Biochemist: The target is the tail collar domain from Rivihabitans pingtungensis: MEAFIGTIMPWAGNYVPQGWLACDGATYSFMQQSQFQALYAVIGNTYGGSSAAQTFAVPDLRGRVPMGAGNALRPGTVTTLSVGAGTTQLPALAVNYIICYNGLFPMRDD

The starting nanobody, numbered sequentially along its chain, is: EVQLQESGGGLVQAGGSLRLSCAASGSIRYVIVRGWYRQAPGKQREVVAVIFLDGETYYVDSVKGRFTISRDNAKNTVYLQMNSLKPEDTAVYYCNVLIFRRRPKYEWGKGTLVTVSS

Modelled complex:
């Protein structure tokens, strides 16, 4: 199965598949690590790094819930959500998240 | 089916200038990035400069201010202007292009030798 570069998905395997990176906030050099140039072309610096340092970061989804972005919360924004009063807890299950760096290149529409 | 050919290399004294060209033959349609890399004897190939589709350029620190990457999309050609050359710039210079037809794929040139004498 082939995914578009930039696809994020939950992953239950015990190692990251070839062509994917863990969504752990790691920074990569698009100059020194040319295998990530296509991913940089897709996501830019939305999740960190800087073009001045010739780097970009993948999202850091460790301990976080991904949510829909929009005008109020731009992609890459880290926020906290208030739930209930005081000691309210929500049951959760941690799974790894991964992002595709080697797959189909998402073409822009004409 | 895409072939890349570098030209413009040669022998130059320190402080001199050279301009490398890399012409593509065949069908180049969807380009993500073009770049120049170099490999000195006994060393690993290293990135020198890249130019992305949006025109943004990036350089390794050792060549900033001395080298300029540029392109002519009509001629499917990328250039590297090398000024203030130093002996440590001596290497075989390779161009590449990252293109996609379905998947991104690098195509590499055969290389051109640049020798900088002191």
């Amino acid at each position: 199965m082939e995914a578009f570069i930039g696809t994020i998905m939950p992953w239950a395997g015990n190692y990251v598949p070839q062509g994917w990176l863990a969504c752990d906030g790691a920074t990569y050099s698009f100059m020194q690590q040319s295998q990530f140039q296509a991913l940089y072309a897709v996501i830019g610096n939305t999740y960190g790094g800087s073009s001045a340092a010739q780097t970009f970061a993948v999202p850091d989804l460790r301990g976080r819930v991904p949510m829909g972005a929009g005008n109020a919360l731009r992609p890459g924004t880290v926020t906290t959500l208030s739930v209930g009063a005081g000691t309210t807890q929500l049951p959760a299950l941690a799974v790894n998240y991964i992002i595709c760096y080697n797959g189909l290149f998402p073409m822009r529409d004409d | 089916e895409v072939q890349l050919q570098e030209s413009g290399g040669g022998l130059v004294q320190a402080g001199g200038s050279l301009r490398l060209s890399c012409a593509a033959s065949g069908s180049i349609r969807y380009v993500i990035v073009r770049g120049w890399y170099r490999q000195a004897p006994g060393k690993q190939r290293e990135v020198v400069a890249v130019i992305f589709l949006d025109g943004e350029t990036y350089y390794v620190d050792s060549v900033k201010g001395r080298f300029t990457i540029s392109r002519d999309n009509a001629k499917n050609t990328v250039y590297l202007q090398m000024n203030s050359l130093k002996p440590e710039d001596t290497a075989v210079y390779y161009c590449n292009v990252l293109i996609f037809r379905r998947r991104p794929k690098y195509e590499w040139g055969k290389g051109t030798l640049v020798t900088v004498s002191s």

Structural biologist: All structures and binding outcomes here are computational estimates, and none has been measured.

Biochemist: How does Y58V in the binder's CDR2 compare with the starting baseline?

Structural biologist: It probably underperforms. The tyrosine lies against target F30, M31, S51 and Q54, and the shorter valine no longer reaches S51. Binder E56 gains a hydrogen bond to target Y40, but that apparently does not make up for losing the ring.

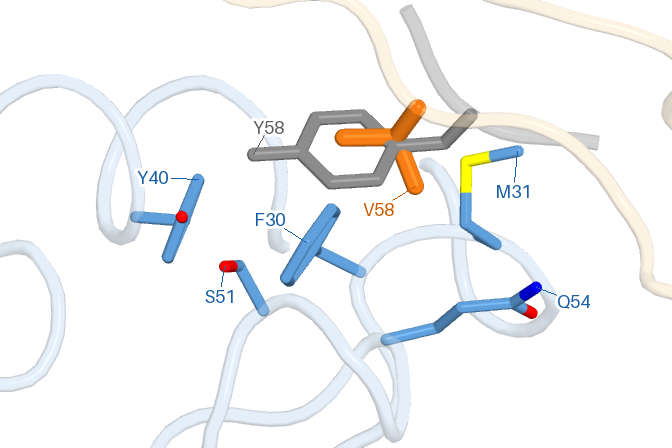
Y58V near target F30, M31, Y40, S51 and Q54, with the old side chain gray, the new one orange and target residues blue. The close-ups each come from a single predicted structure, whose polar contacts are dashed; only those that persist from model to model count as bonds in the text.

Biochemist: Does Y58I, together with R103G in CDR3, strengthen binding?

Structural biologist: No, predicted binding weakens sharply, and no reliable pose emerges. The mutant gives up both the ring and the arginine's salt bridge to target E2, while glycine may loosen the loop. Their effects cannot be separated.

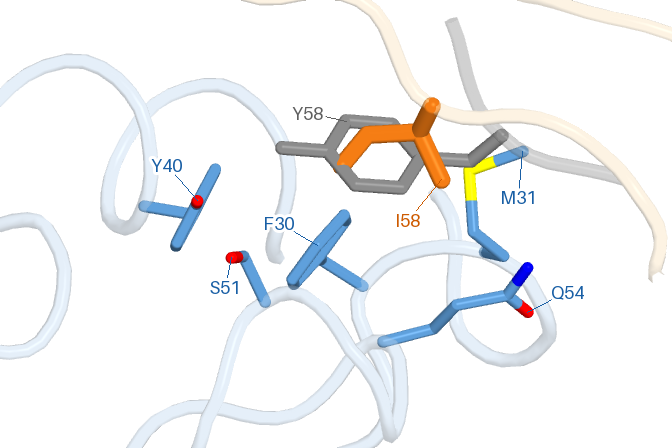
Y58I beside target F30, M31, Y40, S51 and Q54.

Biochemist: Is F100M in CDR3 affinity-enhancing, affinity-reducing or neutral?

Structural biologist: Affinity-reducing, by prediction. The phenylalanine rests against target F105 and M107. Methionine keeps F105 but trades M107 for I5 and A38, and binder Y30 also loses M107. That hydrophobic target loop seems to prefer a flat ring to a flexible chain.

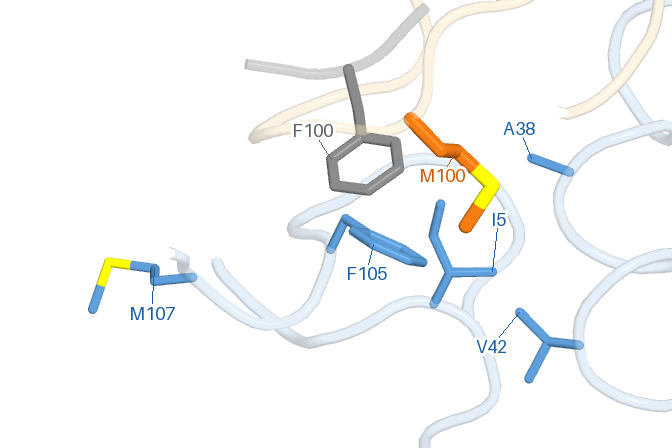
F100M with target I5, A38, F105 and M107.

Biochemist: How does V33I in CDR1 fare against the baseline?

Structural biologist: It probably does worse. Both side chains meet Q37 on a target helix, but the surroundings shift. Binder F52 gains target A41, for example, while binder Y30 loses target M107 and binder P104 loses target A38. The extra carbon may disturb the fit.

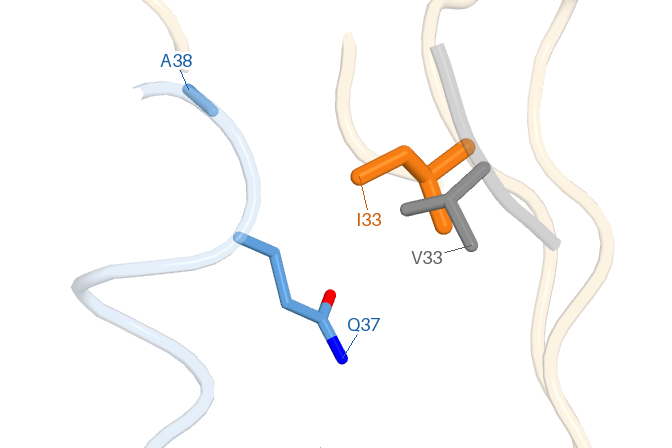
V33I next to target Q37 and A38.

Biochemist: Does I32T in CDR1, combined with R103F, tighten binding?

Structural biologist: No, it is predicted to be much weaker. Threonine still touches target F105, though with less nonpolar surface than isoleucine. Phenylalanine meets target N102 but cannot replace the arginine's salt bridge to target E2. Binder F100 and P104 also lose contacts, and either mutation could be responsible.

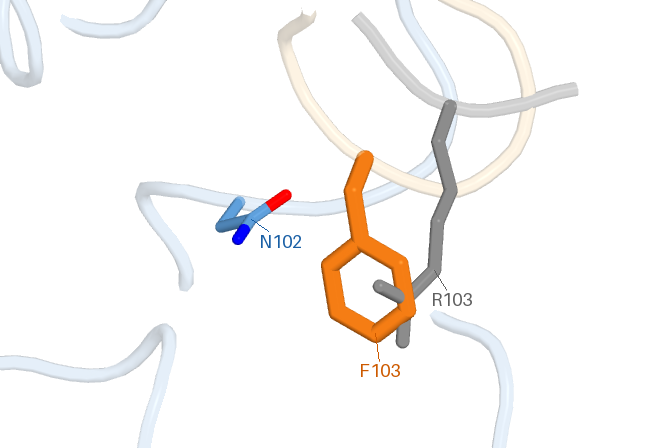
R103F near target N102, with the old binder laid onto the new pose.

Biochemist: How would you classify Y58V paired with P104L in CDR3?

Structural biologist: As affinity-enhancing in the model, so this mutant becomes the baseline. Valine again loses target S51, and binder E56 again bonds to target Y40. Leucine keeps the proline's contacts with target I5 and A38, though not F105. Since Y58V alone does worse, P104L makes the difference here, perhaps by fitting that nonpolar spot better or freeing the backbone. The gain comes despite the loss of binder R103's salt bridge.

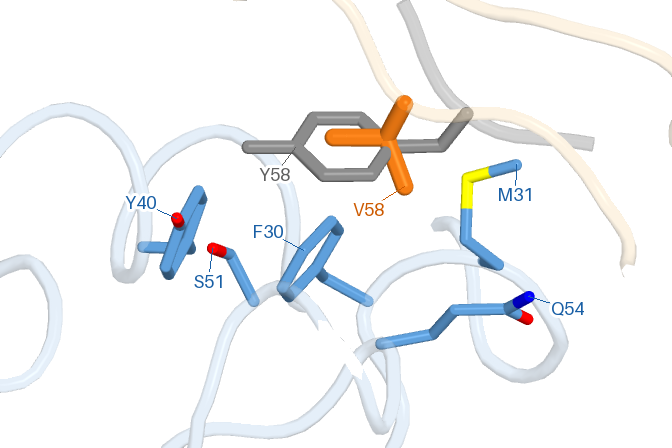
Y58V among target F30, M31, Y40, S51 and Q54.

Biochemist: How do L53Y in CDR2 and R102G in CDR3 compare with that baseline?

Structural biologist: Together they probably outperform it, and both carry forward. The leucine has no consistent partner, whereas tyrosine reaches target A41 and R108 and hydrogen-bonds to the latter. Binder R102 only grazes target E2 by now, so glycine sacrifices little. The tyrosine is a plausible source of the gain, but neither mutation is tested alone.

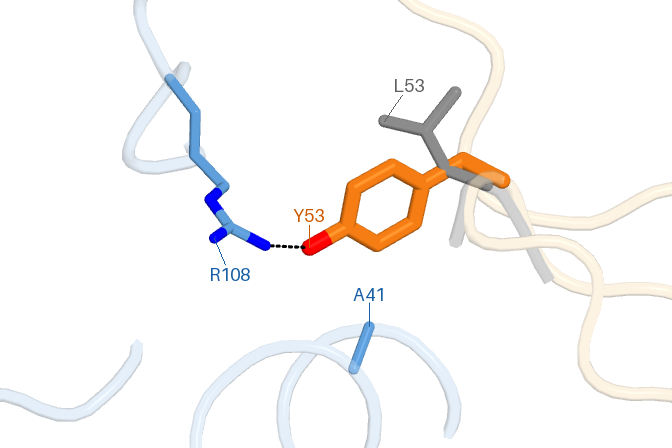
L53Y with target A41 and R108.

Biochemist: Do I32M and Y53S give stronger binding?

Structural biologist: No, expected binding drops steeply, with no trustworthy pose. Serine is probably too short to reach target A41 and R108 as tyrosine does, and methionine replaces the branched side chain against target F105. Either change could matter.

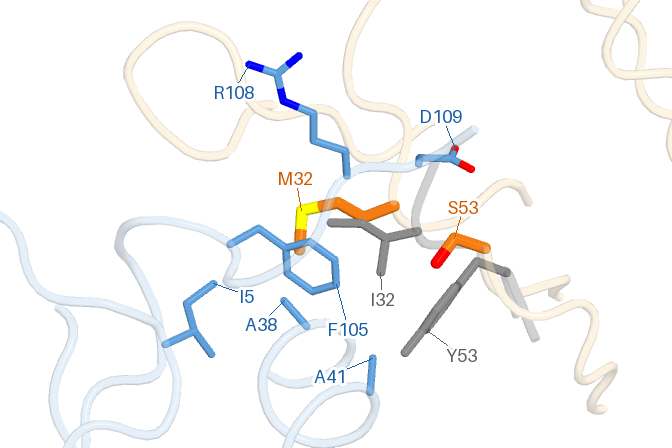
I32M and Y53S near target A38, A41, F105 and R108.

Biochemist: Where do you place the mutant with F52N in CDR2 and L104G?

Structural biologist: It is predicted to be strongly affinity-reducing, and its placement is uncertain. In the baseline, binder F52 sits against target F30, Y40 and A41, and binder L104 against target I5, A38 and N102. Asparagine and glycine remove hydrophobic bulk from both patches, which likely explains the loss.

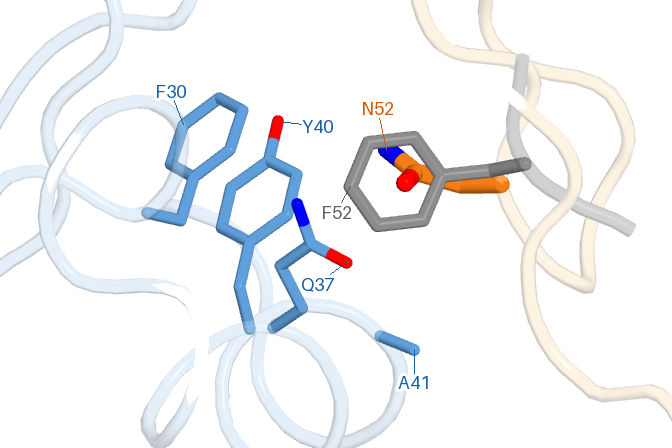
F52N beside target F30, Q37, Y40 and A41.

Biochemist: How does the binder fare with L104F alone?

Structural biologist: It probably falls far below the baseline. The ring meets the same target I5, A38 and N102, and binder Y53 gains target F105. However, binder L98 loses target A38 and binder F100 loses target M107. I infer that the ring is too bulky and displaces its neighbors.

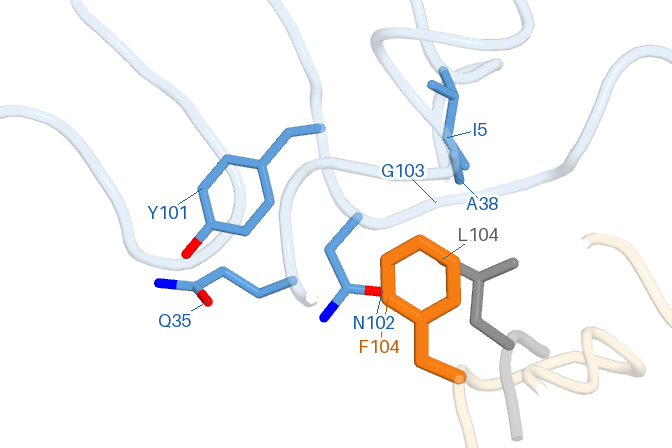
L104F with target I5, A38 and N102.

Biochemist: Does V33T with F100N improve binding?

Structural biologist: No, modelled binding is far weaker. Threonine keeps the valine's contact with target Q37 and adds a hydrogen bond. Asparagine bonds to the backbone of target G103 and keeps target L104 and F105, but loses M107. Binder L98 also leaves target A38. New hydrogen bonds may not repay lost nonpolar contact, since polar groups must shed water to form them.

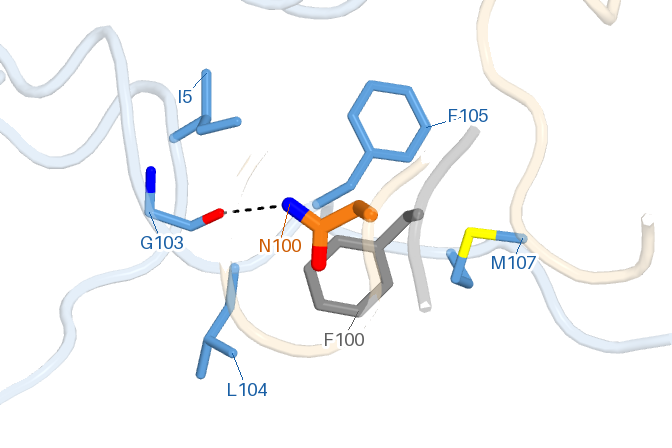
F100N near target G103, L104, F105 and M107.

Biochemist: Is F100L enhancing, reducing or neutral?

Structural biologist: Strongly affinity-reducing, as computed. Where phenylalanine covers target L104, F105 and M107, leucine only brushes F105, and binder L98 loses target A38. Binder R103 regains its salt bridge to target E2, but that seems a poor exchange.

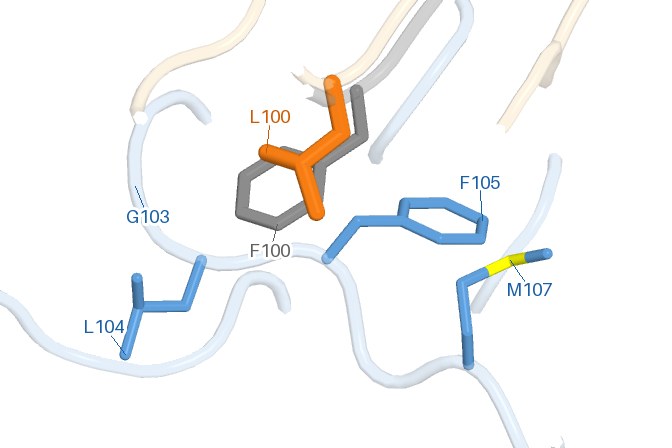
F100L facing target G103, L104, F105 and M107.

Biochemist: How do F52S and L104E measure up to the baseline?

Structural biologist: They probably do much worse, and the model cannot settle on a pose. Serine removes the ring from target F30, Y40 and A41, while glutamate puts a charge where leucine meets nonpolar target I5 and A38. Both could be costly.

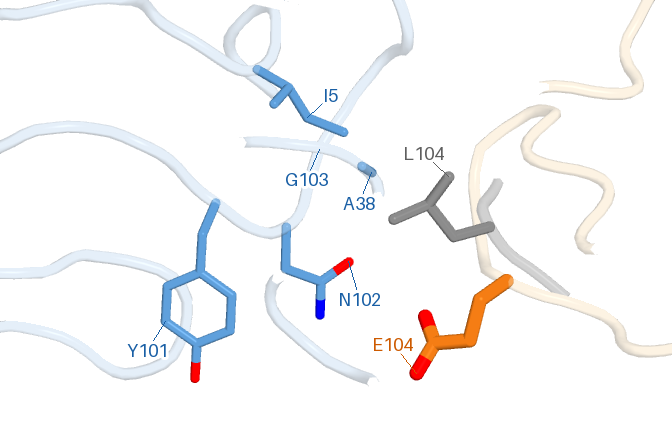
L104E near target I5, A38 and N102.

Biochemist: Does combining I32G and F100I strengthen binding?

Structural biologist: No, predicted binding falls a long way. Glycine loses position 32's contact with target F105. Isoleucine at 100 keeps target F105 and M107 but misses target L104. Again, binder R103's salt bridge returns without rescuing the mutant.

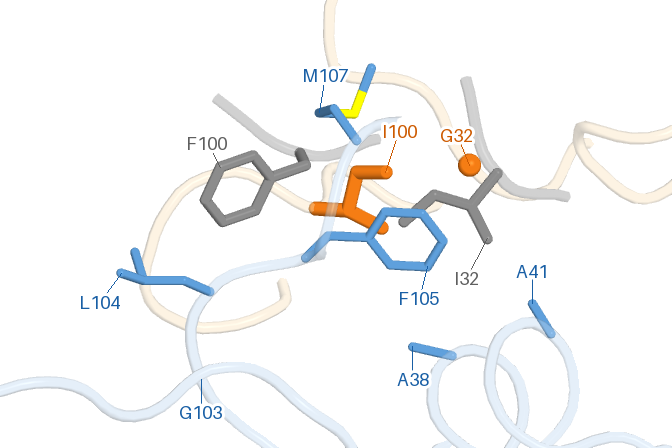
I32G and F100I around target L104, F105 and M107.

Biochemist: How would you classify F100I by itself?

Structural biologist: As affinity-reducing in the prediction, though less severely than the pair. It again holds target F105 and M107 without target L104, suggesting that the ring's breadth matters. The comparison also implies that I32G carries its own cost.

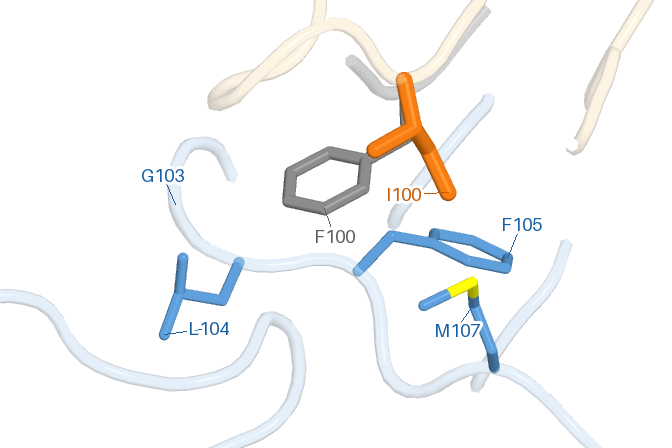
F100I beside target G103, L104, F105 and M107.

Biochemist: What about I32A with L98V in CDR3?

Structural biologist: That probably underperforms the baseline by a wide margin. Alanine still touches target F105, but valine gives up the leucine's contact with target A38 and only skims Q37. Binder F100 also loses target M107. Shortening both side chains may leave the interface underfilled.

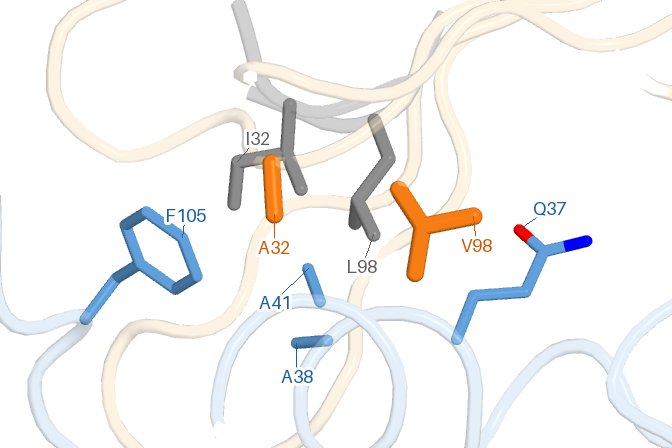
I32A and L98V near target Q37, A38, A41 and F105.

Biochemist: Does R29G in CDR1 bring stronger binding?

Structural biologist: Yes, stronger binding is predicted, and it becomes the baseline. Neither arginine nor glycine contacts the target consistently, so direct contacts do not explain it. Binder Y30 and Y53 both gain target F105, perhaps because glycine lets CDR1 settle differently.

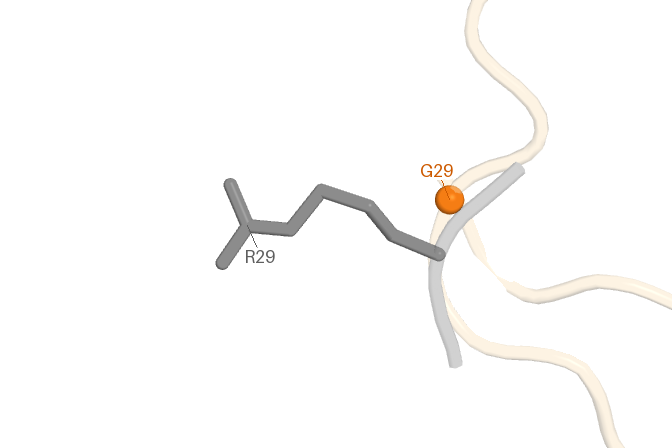
R29G, with no target residue close enough to be drawn.

Biochemist: Which design is best overall?

Structural biologist: The one carrying R29G, L53Y, Y58V, R102G and P104L. It is predicted to bind far better than the start, with a confidently modelled interface: EVQLQESGGGLVQAGGSLRLSCAASGSIGYVIVRGWYRQAPGKQREVVAVIFYDGETVYVDSVKGRFTISRDNAKNTVYLQMNSLKPEDTAVYYCNVLIFRGRLKYEWGKGTLVTVSS

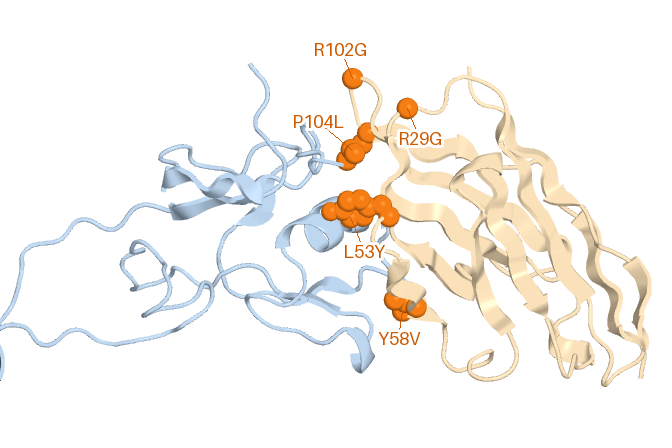
The whole final complex, with the target pale blue, the binder pale orange and side chains that differ from the start as orange spheres.

Biochemist: So what does this target want from a binder?

Structural biologist: The predictions favor well-fitted hydrophobic side chains on neighboring patches. The target loop bearing L104, F105 and M107 is covered by binder F100, helped by Y30, I32 and Y53, which also reaches target R108. Phenylalanine beats every replacement tried at 100. Around target A38, the favored binder residues are leucines at 98 and 104, with valine at 33 against target Q37.

Binder F52 supplies a ring against target F30, Y40 and A41, while binder V47, V50 and V58 cover target M31, although V58 is favored only alongside P104L. Hydrogen bonds from binder E56, Y59 and Y106 to target Y40, Q54 and S34 complete the interface, and glycine suits binder position 29 just outside it.

The predictions argue against extra bulk at binder 33 or a ring at 104. They also disfavor small or polar replacements at 32, 52, 53, 98 and 104, though that evidence comes from paired mutations. A salt bridge to target E2 appears dispensable, and is not worth trading hydrophobic contact for.